# Recognition of a helical surface on ferrous iron transporter C

An arginine stands amid the leucines and methionines of this site on ferrous iron transporter C from Rouxiella aceris, offering both a charged tip and a hydrocarbon stem. Its partner here is a helical minibinder of 94 residues.

Target sequence: MANPCSLTDVRDQLAFAGVSNARELSHKLQASEPLVQAMLERLVLMQKAEQVQQPVTLSGQCKTCLQGKKCQSVPYYRLRDQSNV

Starting binder: SREIERTVRAFIRELRKYDPELADATEGPLRRLLAENPSLTVSLRHLVRFLREGRVEDAINLAVALANDEDAPEPLRRLFRANAEAFARRARQN

Predicted starting complex, target first:
């Protein structure tokens, strides 16, 4: 099994998916979900990706409220290609 | 900034467990380079978290990814490469 997962690998898989999150991408890349999450955040800070609103909005409350953790939905991402904002 | 210093100190504490001489050599240059590239502080926080949680393979892979990031300055990439090698060396001994 390949262990290495580069920023380019995450970027390319996100391009293929269109809109995705760390869990979905980690399964496709056979990589650690926390690692992919860290890479997605790096891509955002490099202005190569952007976090997007998931389809569930005001009614999409987190169903799992773990003790000591915030009840929040998972972040979704898309590559930046034509956005001026 | 205080966020950068906090993150650097946390990282150096974890790095010292793997390679004390590298930790001592890394602290000053890392602080300076992060001040010039503050967006990498977030990635460094993830690295600290991986090390604290014992996720050494994730730490190695993140450090390697940062070392190969063409958008990062070369000195910072060299630091991440050295860090990844130190983590990998310890992991092979286990």
């Amino acid at each position: 099994m390949a262990n290495p997962c580069s920023l380019t690998d995450v970027r390319d898989q996100l391009a293929f998916a269109g809109v995705s999150n760390a869990r979905e991408l980690s399964h496709k890349l056979q990589a650690s979900e926390p690692l992919v999450q860290a890479m997605l955040e790096r891509l955002v800070l490099m202005q190569k990706a952007e976090q997007v609103q998931q389809p569930v909005t005001l009614s999409g409350q987190c169903k799992t409220c773990l003790q000591g953790k915030k009840c929040q939905s998972v972040p979704y991402y898309r590559l930046r290609d034509q956005s001026n904002v | 900034s205080r966020e950068i210093e906090r993150t650097v100190r946390a990282f150096i504490r974890e790095l010292r467990k793997y390679d004390p001489e590298l930790a001592d050599a890394t602290e000053g240059p890392l602080r300076r380079l992060l001040a010039e590239n503050p967006s990498l502080t977030v990635s460094l926080r993830h690295l600290v978290r991986f090390l604290r949680e014992g996720r050494v393979e994730d730490a190695i892979n993140l450090a390697v990814a940062l070392a190969n990031d063409e958008d990062a300055p070369e000195p910072l990439r060299r630091l991440f490469r050295a860090n990844a090698e130190a983590f990998a060396r310890r992991a092979r001994q286990n």

All structures and changes in binding described here come from computation, not experiment. Each variant mutates the baseline, the best binder so far. Initially, the binder's helix 3 runs past the target's P34, A38, E41, R42 and L45, helix 4 reaches S32, L35 and A38, and the following loop meets L7, R42, M46 and K48.

## The faces of helices 3 and 4

R55W with L62T brings a large predicted loss. In the baseline, R55 grazes the target's S32 and P34, and L62 rests against its A38. The variant cannot be placed reliably. A short, polar threonine may suit the nonpolar A38 poorly, though the bulky tryptophan could also be responsible.

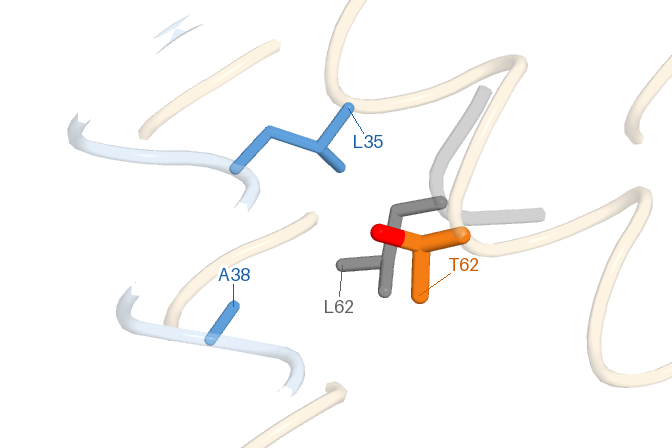
L62T is overlaid on the baseline pose near target L35 and A38, with the old side chain gray, the new one orange and target residues blue. The close-ups each come from a single predicted structure, whose polar contacts are dashed; the text follows the consensus of the predictions, so the two can differ.

L40M and A65Q together give a predicted loss. M40 lies against the target's R42, as leucine did. Q65 reaches further than alanine, meeting target S6 and M39 and hydrogen bonding to the backbone of L7, while the binder's D69 loses L7. Burying a polar amide may cost more than the hydrogen bond returns.

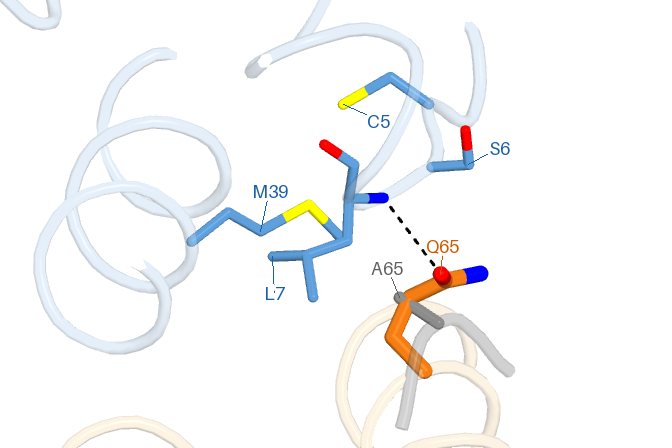
A65Q is shown beside target C5, S6, L7 and M39.

For F50Y with A65M, the predicted loss is large. The baseline's F50 covers the target's P34 and L35, while A65 scarcely reaches L7 and M39. No dependable pose emerges, leaving the added hydroxyl and the longer side chain both suspect.

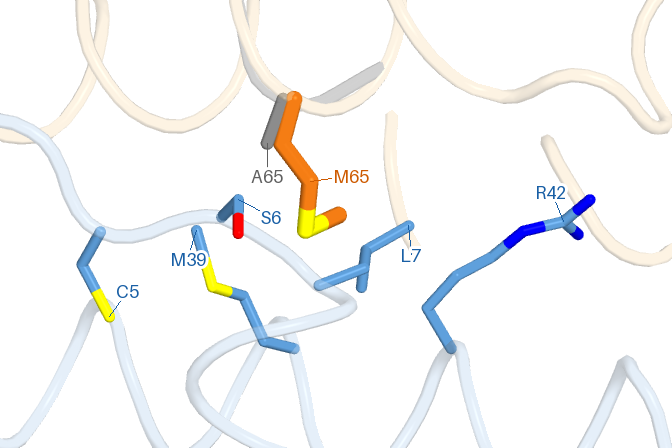
A65M is overlaid on the baseline pose near target L7, M39 and R42.

S39V plus S43F also produces a large predicted loss, with no trustworthy arrangement of the complex. The binder's S39 had hydrogen bonded to target R42 and touched L45, and S43 had brushed R42. Replacing both serines with hydrophobic residues plausibly deprives the arginine of polar company.

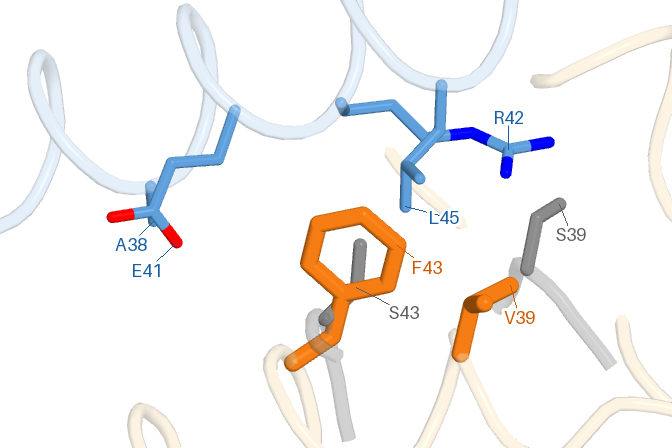
S43F and S39V appear with target A38, E41, R42 and L45.

H46N with A65M yields a predicted gain and becomes the baseline. N46 keeps the histidine's contact with target A38 and its hydrogen bond to E41. M65 extends across target L7, M39 and R42, and the binder's F50 picks up A38, although its D69 leaves L7 and M46 and its D71 loses a salt bridge to K48. Flexible methionine probably fills space that alanine left empty, but the asparagine may contribute too.

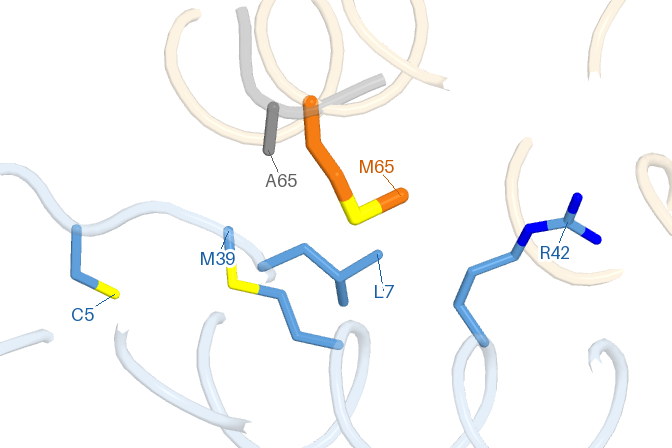
A65M is shown among target C5, L7, M39 and R42.

A large predicted loss follows L40P with F50Y. L40 had leaned on the target's R42 and F50 on its P34, L35 and A38, but the variant's position is uncertain. Proline may distort helix 3, and tyrosine brings a hydroxyl to a nonpolar patch.

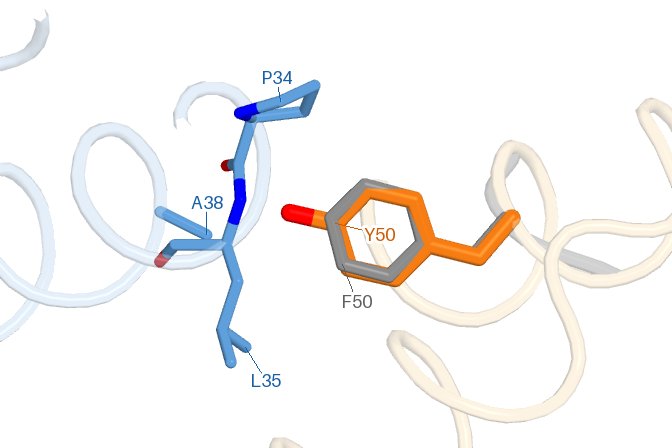
F50Y is overlaid on the baseline pose near target P34, L35 and A38.

Combining L62I and M65F leads to a large predicted loss, again without a credible pose. L62 had only skimmed target L35 and A38, whereas M65 had fitted against L7, M39 and R42. A branch near the backbone and a rigid ring may adapt less readily to this surface.

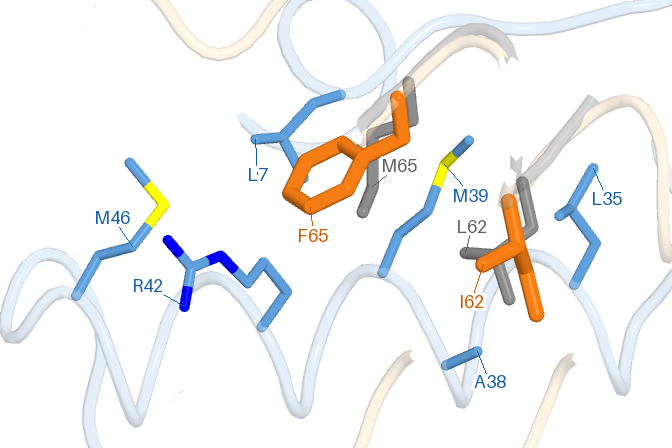
M65F and L62I are overlaid on the baseline pose near target L7, L35, A38, M39 and R42.

N46Y with M65F likewise shows a large predicted loss. Y46 still touches target A38 and hydrogen bonds to E41, and F65 has the same neighbors as methionine. The binder's D71 regains its salt bridge to K48, while its F50 loses A38. These modest shifts hardly explain the result, though the two rings may crowd the interface.

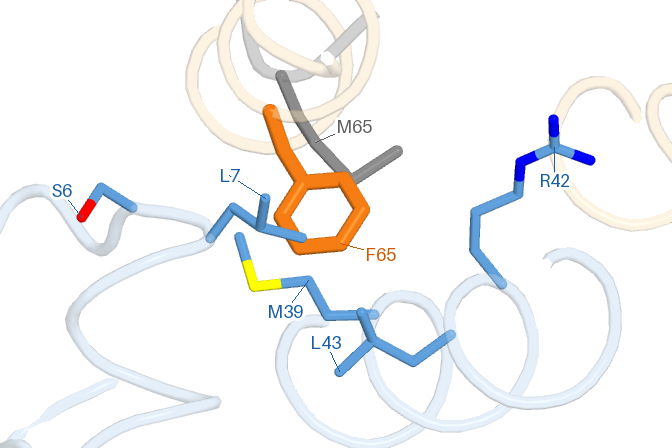
M65F appears beside target S6, L7, M39, R42 and L43.

## Around the target's R42

L40F and R55G incur a large predicted loss. F40 preserves the contact with target R42, but G55 gives up the arginine's light touch on S32 and P34. So little contact is lost that the cause may lie elsewhere, perhaps in glycine loosening the binder's loop.

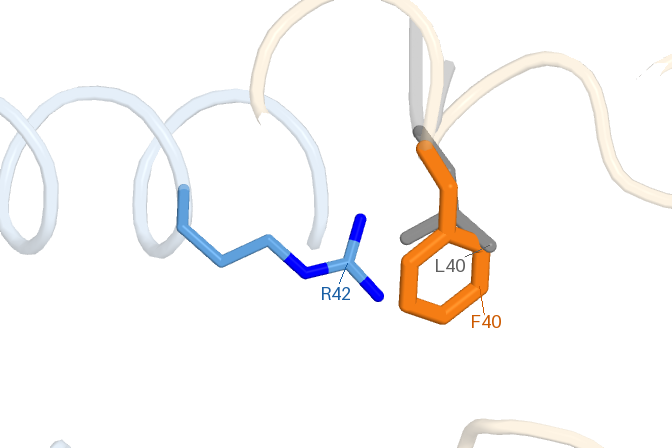
L40F is shown next to target R42.

Pairing L40F with S43D gives a predicted gain, and both mutations enter the baseline. F40 lies against target R42, and D43 forms a salt bridge with it where serine made only glancing contact. The binder's R55 also settles onto P34. A ring and a carboxylate suit an arginine's stem and charge, and this tolerance of F40 points to glycine as the previous variant's likely problem.

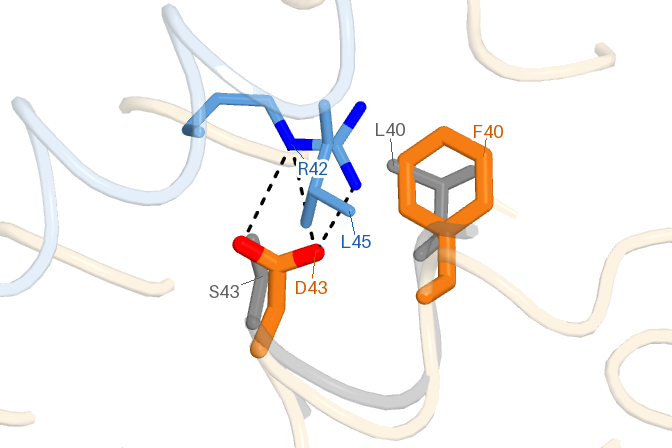
L40F and S43D appear with target R42 and L45.

The reversion D43S, together with F87M, results in a predicted loss. The salt bridge to target R42 disappears, as do the contacts of binder R55 with P34 and binder L62 with A38. Position 87 makes no lasting target contact in either form, so the missing carboxylate is the likelier cause, although an effect on the binder's fold remains possible.

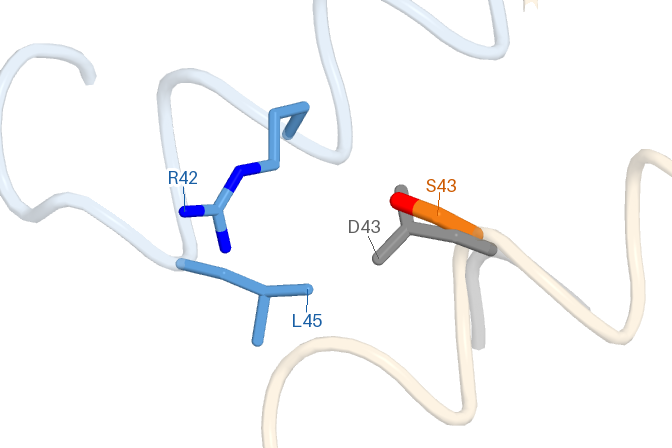
D43S is shown near target R42 and L45.

With D43L and R55Y comes a large predicted loss, and the binder finds no reliable placement. Leucine cannot reproduce the salt bridge to target R42, which again suggests that charge matters here. Tyrosine also replaces the arginine that rested on target P34, so the blame cannot be divided.

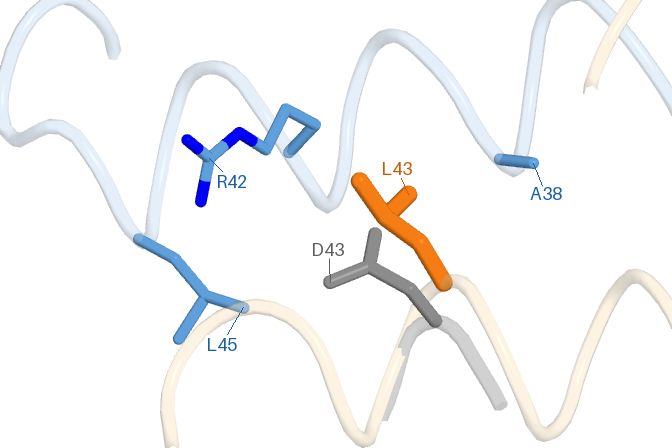
D43L appears near target A38, R42 and L45.

S39D with V42I registers a large predicted loss. The binder's S39 had only light contact with target R42 and L45, and D39 makes a backbone hydrogen bond with R42 but no salt bridge. Binder position 42 shifts from the target's L45 to its E41. Trading a hydrophobic partner for a charged one, and adding an unpaired carboxylate, could both be costly.

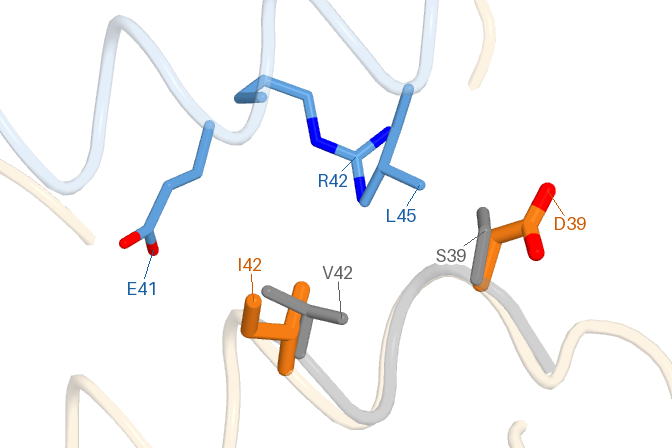
V42I and S39D are shown with target E41, R42 and L45.

F40L plus L66I amounts to a predicted loss. L40 only skims target R42, and I66 loses the faint contact that L66 had with it. Reduced cover for the arginine is one reading, though isoleucine might also sit less comfortably in helix 4.

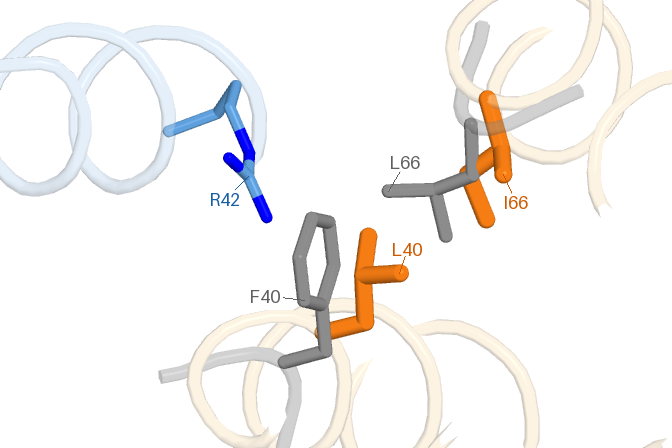
F40L and L66I appear beside target R42.

## The hydrophobic patch and its rim

L62F with D69R delivers a predicted gain and is carried forward as the baseline. Where leucine touched target A38, F62 spans L35, A38 and M39. R69 abandons the aspartate's salt bridge to target R42 and lies against L7 and M46. The binder's D58 also meets L35, and its N61 hydrogen bonds to the backbone of C5. Broader nonpolar contact is a plausible explanation, with neither mutation tested alone.

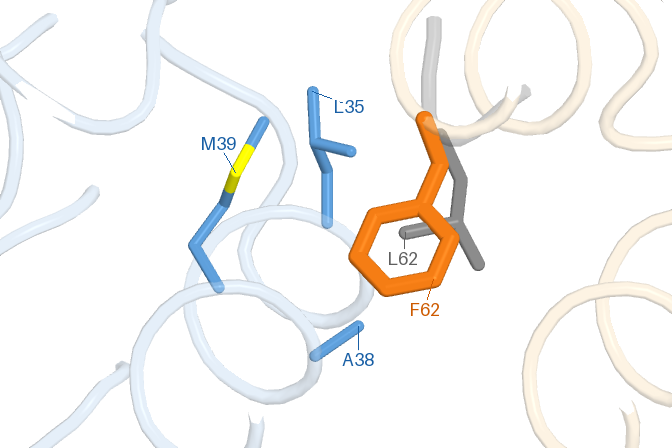
L62F is shown against target L35, A38 and M39.

F40V with R69M leaves predicted binding essentially unchanged, and the baseline stays. V40 hardly reaches target R42, while M69 turns from L7 and M46 toward that arginine. Methionine may make up for the lost ring; in any case, neither F40 nor R69 appears indispensable.

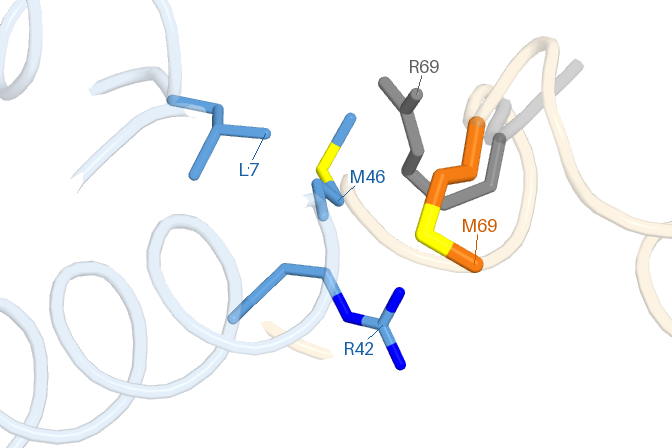
R69M appears with target L7, R42 and M46.

F50Y and R69Q bring a predicted loss. Y50 keeps target P34 and hydrogen bonds to its backbone, but loses L35 and A38. Q69 only brushes L7 and M46, and the binder's D58 leaves L35. Every variant containing Y50 has lost ground, which suggests a preference for phenylalanine, although another mutation always accompanies it.

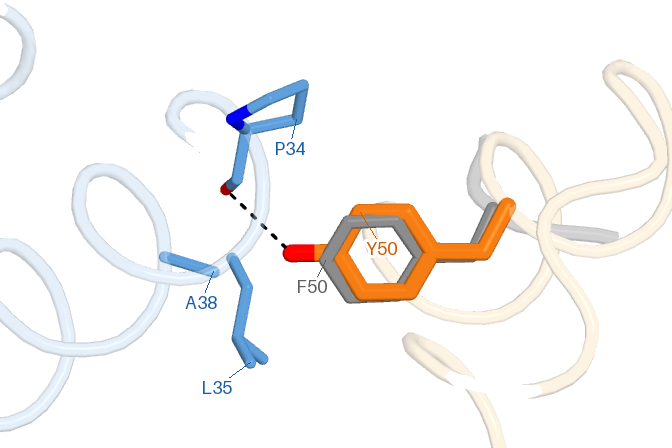
F50Y is shown near target P34, L35 and A38.

The predicted loss from D58E with M65D is large, and no convincing pose remains. D58 had hydrogen bonded to target S32 and touched L35, an arrangement that the longer glutamate may upset. D65 probably places a charge among target L7 and M39, where methionine was well matched.

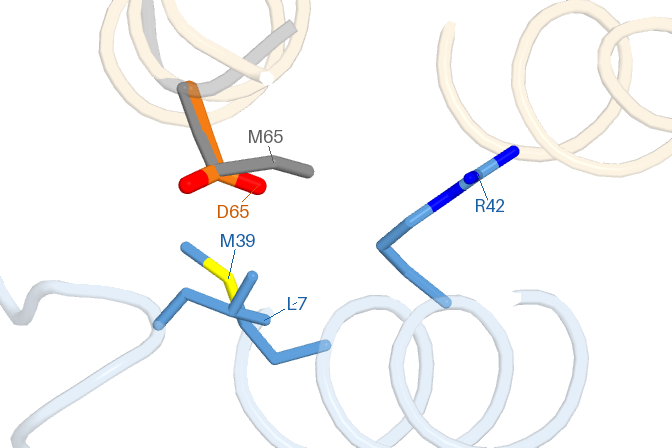
M65D is overlaid on the baseline pose near target L7, M39 and R42.

S39Y with R55N gives a predicted loss. Y39 grazes target L45 but loses the serine's slight contact with R42, and N55 makes only marginal contact with P34. The shorter asparagine may cover the proline less well, while the tyrosine adds bulk without finding a partner.

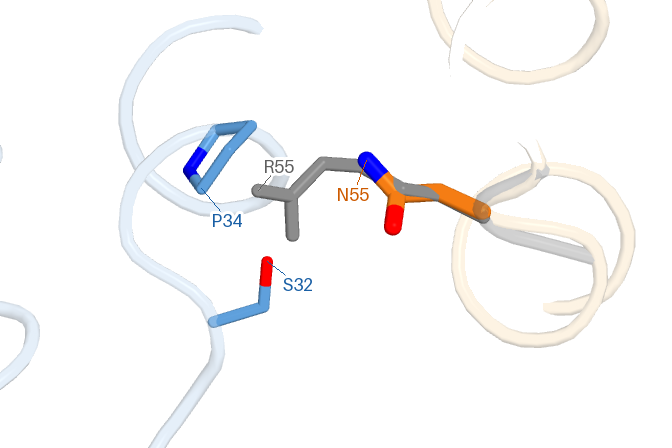
R55N appears beside target S32 and P34.

## The assembled interface

The best design carries L40F, S43D, H46N, L62F, A65M and D69R. It shows a large predicted gain over the starting binder, and its interface is modelled with confidence.

Final binder: SREIERTVRAFIRELRKYDPELADATEGPLRRLLAENPSFTVDLRNLVRFLREGRVEDAINFAVMLANREDAPEPLRRLFRANAEAFARRARQN

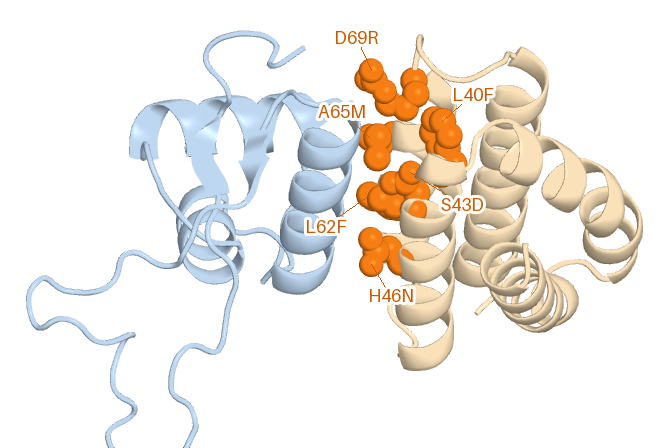
The whole final complex is shown with the target pale blue, the binder pale orange and the side chains that differ from the start as orange spheres.

The predictions favor a binder that covers the target's hydrophobic patch while pairing the charge of R42. Phenylalanines at binder positions 50 and 62 cover target P34, L35, A38 and M39 between them, and a flexible methionine at 65 spans L7, M39 and R42. Aspartate at 43 makes a salt bridge to target R42, joined in the final model by the binder's D71. Binder position 40 shelters that arginine with a ring, though valine is tolerated alongside methionine at 69.

At the rim, the favored binder has valine at 42 against target L45, asparagine at 46 bonding to E41, aspartate at 58 bonding to S32, and asparagine at 61 bonding to the backbone of C5. Long side chains suit positions 55 and 69, and serine is retained at 39. Because mutations came in pairs, the cautions are inferences: avoid tyrosine at 50, polar or aromatic residues at 65, branching near the backbone at 62, removal of the charge at 43, proline at 40 and glycine at 55.